Student: Which surface of the heterocyst frequency control protein PatD, from Limnothrix, does this antibody Fv cover?

The target: MQSPDSISENASNSEKAALGSLEPADNGSLSDQGYEKLRLTLECFELRLQAATQPPADLNEVLADLRVAVTGLAEGSGLEQSLQVEIYKQLRLLETDWAFLRMARQPATFAQRRSTMQERLKLLQSYCAHGQTLAAGEGAIAPD

The starting binder: VH: EVQLQQSGTVLARPGASVKMSCEASGYVLSRSYFHWVKQRPGQGLEWIGAINLGRGSTSYIQKFKGKAKLTAVTSTTSVYMELSSLTNEDSAVYYCTLWSSRTQVSYWGQGTLVTVSA VL: EIVLTQSPVTLSVTPGDSVSLSCRASRDLIMFVHWFQQTSHESPRLLIKYATRSVSGIPSRFSGSGSGTDFTLSINSVETEDFGMYFCQQPNKDPYTFGGGTKLEIK

Here is the predicted structure of the unmutated complex.
């Protein structure tokens, strides 16, 4: 369906060019695991980075997975929403860290930039744990 | 504590369509996804697809694209699956299940038995 | 579509035995595997989440291990109520998929 209505929701970058020239709405990204998807993916990123002496090629895909996972955090409010904004900011900075790491030409520079990334990954993991706690507390009140 | 209540057993003829329901009670966020799973007698679990309660966006495994259609009604926390062009291969129990990102567990309905016979 | 291959297909044991059930993925799943149990005539229930994490209300004899592409569900000292089907599921990539299952049966 090339309806303008369905295009803005769940298609590739090219469908935005005609403003909502998106595919049919059916197969969007499934992202039901919430903060734990983010946290475990960040943990994986950190572990694969830990002993690296040059930029691990597989982390590009892990970083792309992180971008998708953050979109599944919608519907935060209050403190949770503020935390989600901070998580987004830190992921943006992590992308910058990754770019600098890939440009390192000397072992000492690589090690320093790797350490910077590791600290940000730990910070992000702690934010995801906090978000999980907030989401569990905010959703604890059932009508019954 | 979330409970999922599915609609009752369906007896259908080949070529017909069936629409079954899954209604959640308890606290369910609009960001939640309901999944549908098929199980033929004596067989394993087969993932059909999922629907986001609030947005209505869907995902299907290729085998069920065009076969299954998922819809949702947010105000009653209900999701529906319609199976079209029924054949003998569609005779199965169909489960709805919900993963709660809040509690990080899954909840399962009791299943809907669909029997397709001439 | 990510294929999950469970082995063995059937495992016959005596109560008190300890067993391991395998789930092997066609792609790297990190830790995104859930394990489900289905005893006869009931809906599946979650046993282990995220490959290794316990679930409230599940006996401690159930444990999970593995990461990447090889995952294991272990049952320490099988009890009579444990006989039934066991499934792994990957919730990492759309579309989600299940393994074919392992039947745990009494010898």
């Amino acid at each position: 369906m090339q309806s303008p209505d369905s295009i803005s929701e769940n298609a590739s970058n090219s469908e935005k060019a005609a403003l909502g020239s998106l595919e049919p709405a059916d197969n969007g990204s499934l992202s039901d695991q919430g903060y734990e998807k983010l946290r475990l993916t960040l943990e994986c990123f950190e572990l694969r980075l830990q002993a690296a002496t040059q930029p691990p090629a597989d982390l590009n895909e892990v970083l792309a997975d992180l971008r998708v996972a953050v979109t599944g955090l919608a519907e935060g409010s209050g403190l949770e929403q503020s935390l989600q904004v901070e998580i987004y900011k830190q992921l943006r900075l992590l992308e910058t860290d990754w770019a600098f790491l890939r440009m390192a030409r000397q072992p000492a520079t690589f090690a320093q930039r790797r350490s910077t990334m590791q600290e940000r990954l730990k910070l992000l993991q702690s934010y995801c744990a906090h978000g999980q706690t907030l989401a569990a507390g905010e959703g604890a009140i059932a009508p019954d | 504590e979330v409970q999922l209540q599915q609609s009752g057993t369906v007896l259908a003829r080949p070529g017909a369509s069936v629409k079954m329901s899954c209604e959640a009670s308890g606290y369910v966020l609009s960001r939640s996804y309901f999944h549908w799973v098929k199980q033929r007698p004596g067989q394993g679990l087969e993932w059909i697809g999922a629907i986001n309660l609030g947005r209505g966006s869907t995902s299907y495994i290729q085998k069920f694209k065009g076969k299954a259609k998922l819809t949702a009604v947010t105000s009653t926390t209900s999701v529906y699956m319609e199976l079209s062009s029924l054949t003998n291969e569609d005779s199965a129990v169909y489960y709805c299940t919900l993963w709660s990102s809040r509690t990080q567990v899954s909840y399962w309905g009791q299943g809907t038995l669909v029997t397709v016979s001439a | 579509e990510i294929v999950l291959t469970q082995s063995p297909v059937t495992l016959s044991v005596t109560p008190g035995d300890s067993v391991s059930l395998s789930c092997r993925a066609s792609r790297d799943l990190i830790m995104f595997v859930h394990w489900f149990q289905q005893t006869s005539h009931e809906s599946p229930r979650l046993l282990i989440k995220y490959a290794t994490r316990s679930v409230s209300g599940i006996p401690s004899r159930f444990s999970g291990s593995g990461s990447g592409t090889d995952f294991t569900l272990s049952i320490n000292s099988v009890e009579t109520e444990d006989f039934g089907m066991y499934f792994c599921q990957q919730p990492n990539k759309d579309p989600y998929t299940f393994g074919g299952g392992t039947k745990l049966e009494i010898k």

Tutor: It covers the target loop around L30 and D32, the following helix through R48, and neighbouring patches, including the C-terminal tail. Numbering is sequential along each chain, without an antibody scheme. All structures and binding outcomes here are computed, not measured. Each trial modifies the template, the best design so far.

Student: What comes of VH S to N at position 101 with VL Y to T at position 50?

Tutor: Predicted binding is greatly reduced. VH N101 adds a hydrogen bond to the target's D32 backbone. However, VL Y50 lies against target Q33, E36 and L40, while threonine reaches only L40. Losing the broad ring probably outweighs that gain.

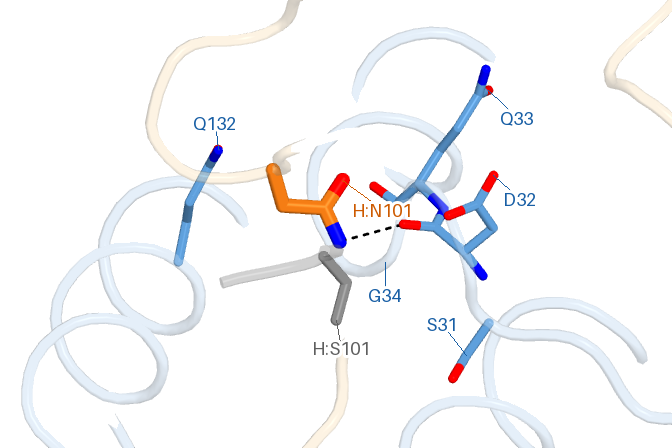
VH S to N at position 101 near target D32, Q33 and Q132, with the old side chain gray, the new orange and target residues blue. Each close-up shows one of several predicted models, with close polar atoms joined by dashes; some don't hold up in repeat predictions, and the text doesn't count them.

Student: And VH S to I at position 30, with VL D to Q at position 94 and Y to S at position 96?

Tutor: That underperforms in silico. VH I30 meets target I141 and VL Q94 spreads along the target loop, but serine gives up the tyrosine's contact with target L30 and its hydrogen bond to D32. The added contacts apparently cannot compensate.

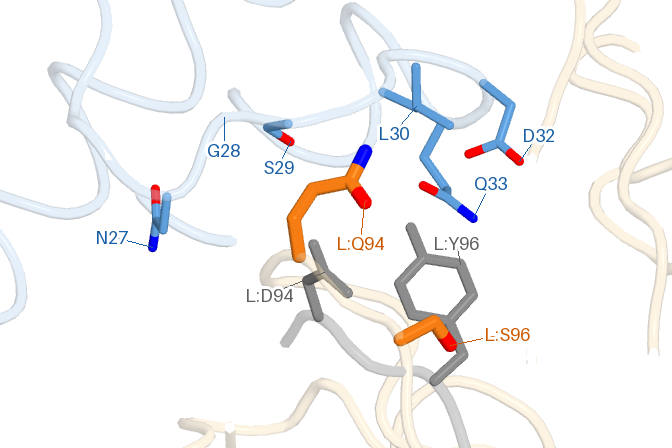
VL D to Q at position 94 and Y to S at position 96, beside target N27 through L30 and D32.

Student: What about VH T to V at position 58 with VL Y to K at position 96?

Tutor: Computed binding goes down. VH 58 loses its backbone hydrogen bond to target G28. Lysine bonds to target S29 instead of D32, and target L30 loses several hydrophobic neighbours, suggesting a disrupted pocket.

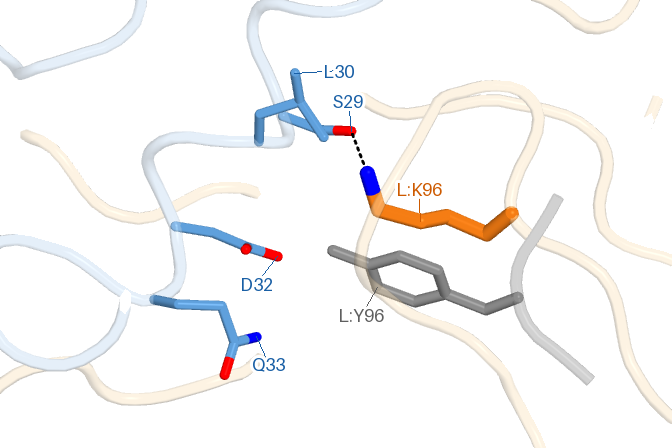
VL Y to K at position 96, with target S29, L30 and D32.

Student: How do VH Y to W at position 27 and A to L at position 50 fare?

Tutor: They are expected to hurt. VH 27 shifts from target G139 to A140. The leucine still touches target L30, but VH W47 and VL D94 no longer do, perhaps because of crowding.

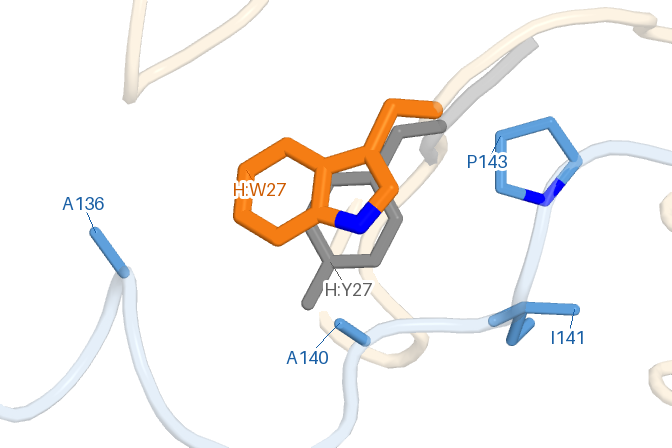
VH Y to W at position 27 near target A140, with the old binder overlaid on the new pose.

Student: And VH Y to M at position 27 with VL N to M at position 92?

Tutor: Predicted binding is reduced. VH 27 again shifts to target A140. VL M92 keeps the backbone hydrogen bond to target K37 but loses the side-chain one, and target D65 trades its salt bridge from VL K93 to VL R27. Neither mutation can be blamed alone.

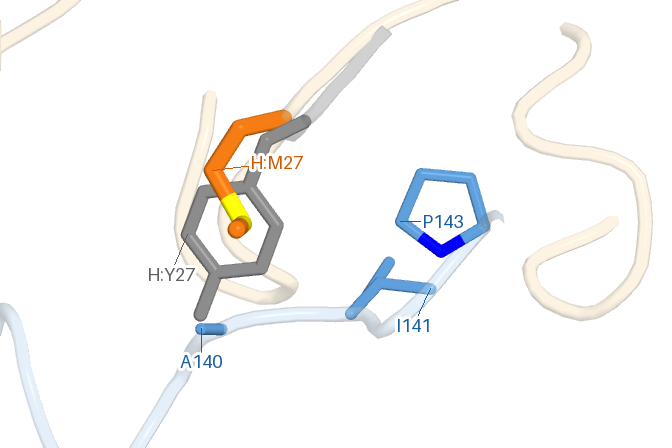
VH Y to M at position 27 near target A140, with the old binder overlaid on the new pose.

Student: Suppose VL takes I to L at position 30, F to L at position 32 and Y to H at position 50?

Tutor: Computed binding drops sharply. VL 30 extends from target C44 to T41 and V62, but VL 32 leaves target L40, and histidine, though still bonded to target Q33, no longer rests against it or E36. Thinner coverage of the helix may be responsible.

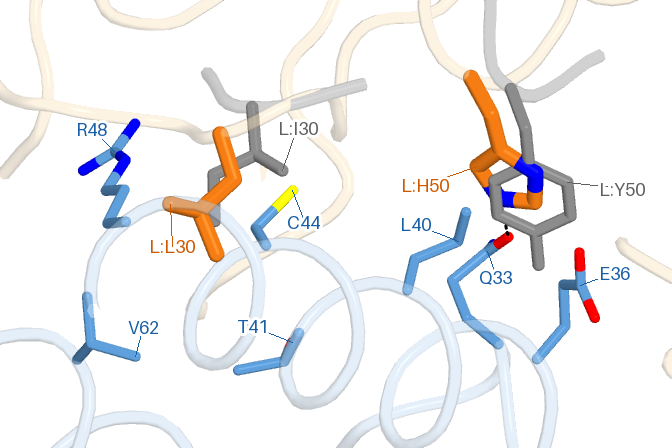
VL Y to H at position 50 and I to L at position 30, with target Q33, L40 and C44.

Student: What about VH S to D at position 101, with VL I to L at position 30 and Y to F at position 50?

Tutor: This outperforms the start in silico and becomes the template. Leucine again reaches target T41 and V62, while VH D101 keeps the backbone bond to target Q132. Phenylalanine covers target Q33, E36 and L40 without tyrosine's hydrogen bond, suggesting that the ring matters more than the hydroxyl.

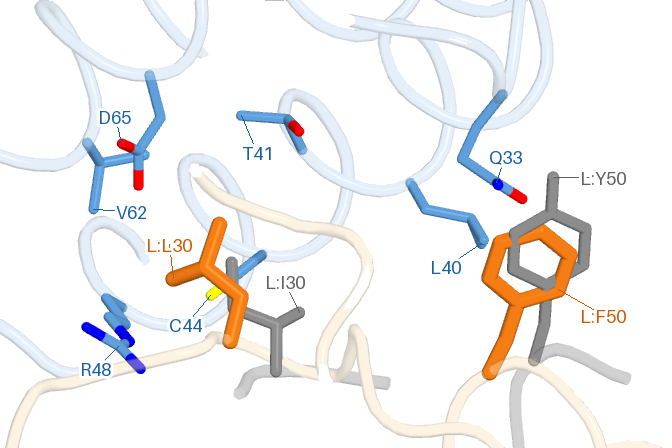
VL I to L at position 30 and Y to F at position 50, with target Q33, L40, C44 and V62.

Student: And VH S to G at position 30 and W to Q at position 99, with VL R to T at position 53?

Tutor: They are expected to hurt badly. Glutamine only grazes target D32 and Q33, which tryptophan covers, and threonine loses the salt bridge to target E36. Either loss could matter, whereas VH 30 makes little contact before or after.

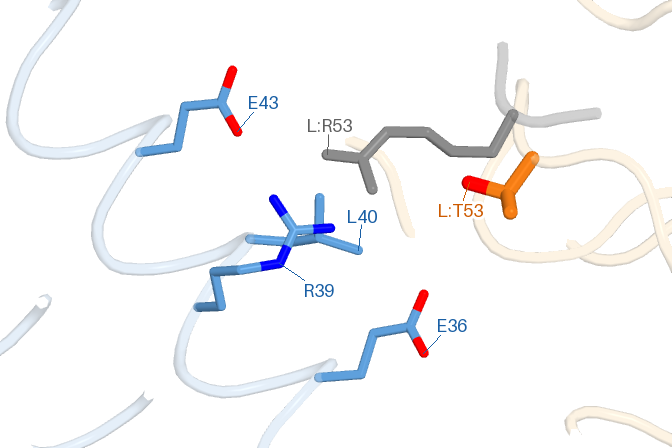
VL R to T at position 53, with target E36 and R39.

Student: How about VL P to T at position 91 and K to R at position 93?

Tutor: Predicted binding is improved, and both join the template. Where proline rests against target Q33, threonine hydrogen-bonds to it, and its backbone bonds to target K37. Arginine keeps the salt bridge to target D65 and also reaches V68, plausibly through its greater length.

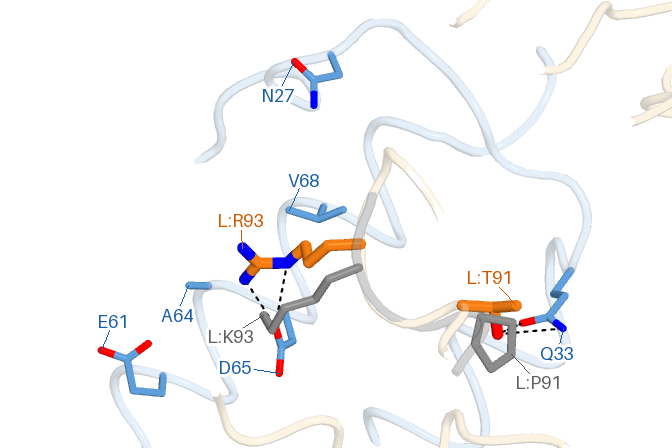
VL K to R at position 93 and P to T at position 91, with target Q33, D65 and V68.

Student: What of VH G to P at position 26 and S to A at position 57?

Tutor: Predicted binding is essentially unchanged, so the template stays. Proline, like glycine, only brushes the target's tail, and neither residue at VH 57 makes lasting contact.

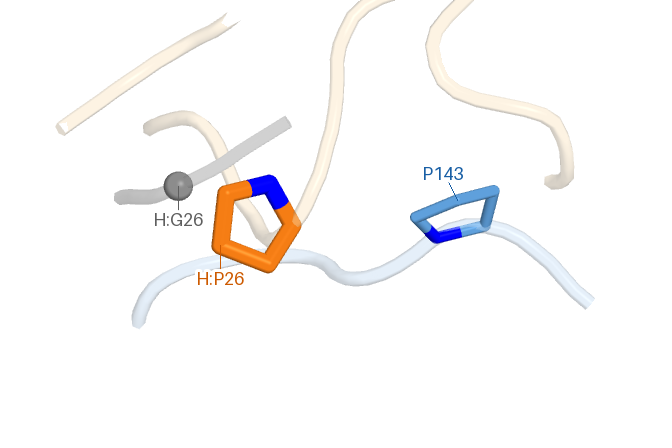
VH G to P at position 26, with target P143.

Student: And VL F to L at position 32 with T to P at position 91?

Tutor: Computed binding holds level, and neither is kept. Leucine retains target K37 and L40 this time. Proline loses the hydrogen bond to target Q33 but keeps the backbone bond to K37. This hints that VL R93 contributes more than T91 to their joint gain.

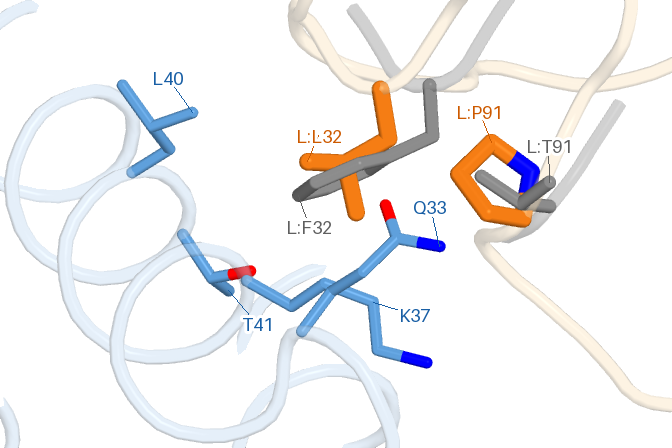
VL F to L at position 32 and T to P at position 91, with target Q33, K37 and L40.

Student: What follows from VH S to N at position 30 and S to Y at position 57?

Tutor: They roughly match the template in silico and are set aside. VH 30 exchanges contact with target I141 for a backbone bond to G139, and tyrosine newly reaches target P24. Such loop contacts seem to add little.

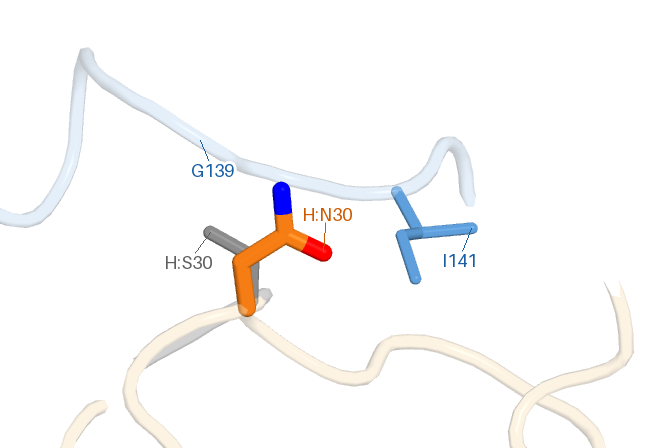
VH S to N at position 30, with target G139 and I141.

Student: How about VH D to S at position 101 with VL M to I at position 31?

Tutor: Computed binding goes up, making this the template. Aspartate by now only skims the target, and serine restores the backbone bond to target Q132. Isoleucine touches target L40 and C44, as methionine does. Removing a negative charge near target D32 or using a stiffer hydrophobic side chain could each contribute.

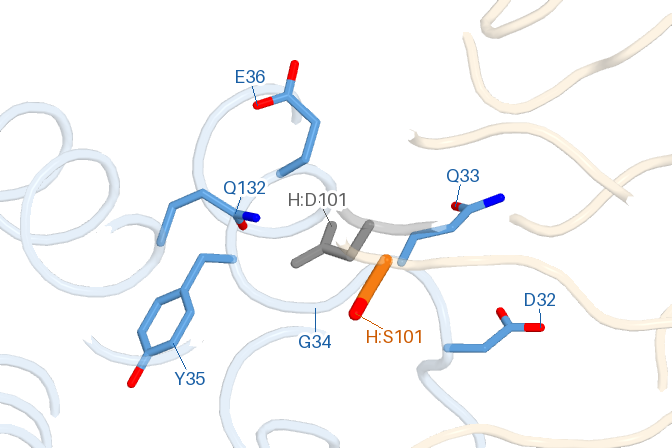
VH D to S at position 101, with target D32, E36 and Q132.

Student: And VH S to K at position 30 and R to N at position 55, with VL D to N at position 94?

Tutor: Predicted binding is about the same, so the template stands. VH 30 lets go of target I141 and VH 55 loses its salt bridge to target E75. VL N94 adds backbone bonds to target N27 and G28, possibly offsetting those losses.

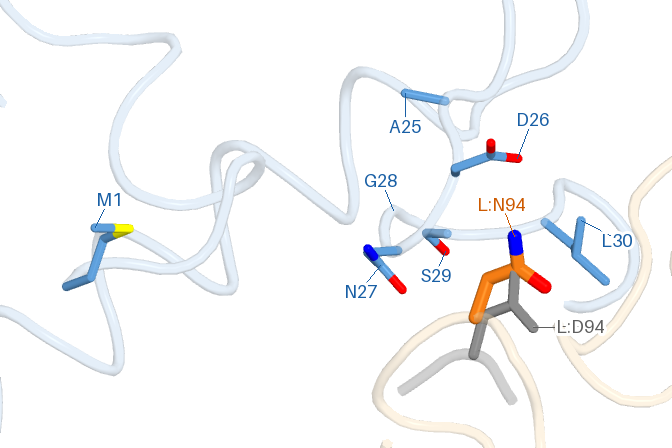
VL D to N at position 94, with target N27, G28 and L30.

Student: Which design is best overall?

Tutor: The current template, which far outperforms the start in silico. Its VH is back to the original, and its VL carries L30, I31, F50, T91 and R93: VH: EVQLQQSGTVLARPGASVKMSCEASGYVLSRSYFHWVKQRPGQGLEWIGAINLGRGSTSYIQKFKGKAKLTAVTSTTSVYMELSSLTNEDSAVYYCTLWSSRTQVSYWGQGTLVTVSA VL: EIVLTQSPVTLSVTPGDSVSLSCRASRDLLIFVHWFQQTSHESPRLLIKFATRSVSGIPSRFSGSGSGTDFTLSINSVETEDFGMYFCQQTNRDPYTFGGGTKLEIK

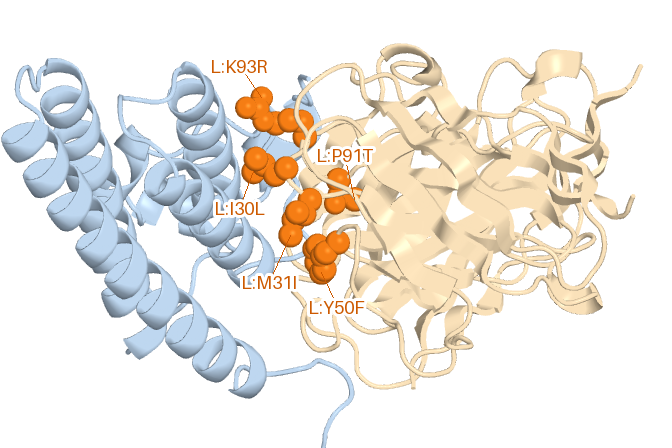
The final complex, target pale blue and binder pale orange, with side chains that differ from the start as orange spheres.

Student: So what does this target want from a binder?

Tutor: Because the mutations come in groups, individual roles are inferred. Along the target helix around L40 and C44, the predictions favor aliphatic side chains at VL 30 and 31, a hydrophobic one at VL 32, and a six-membered aromatic ring at VL 50. They favor arginines at VL 53 and 93, facing target E36 and D65. At the target loop from L30 to Q33, they favor aromatic VL Y96 and VH W99, with small VH A50 and S101, while polar VL N92 suits target K37.

They disfavor designs that replace the rings at VL 50, VL 96 or VH 99 with polar side chains, or that disturb the pocket around target L30. Extra contacts on the outlying loops bring little predicted benefit.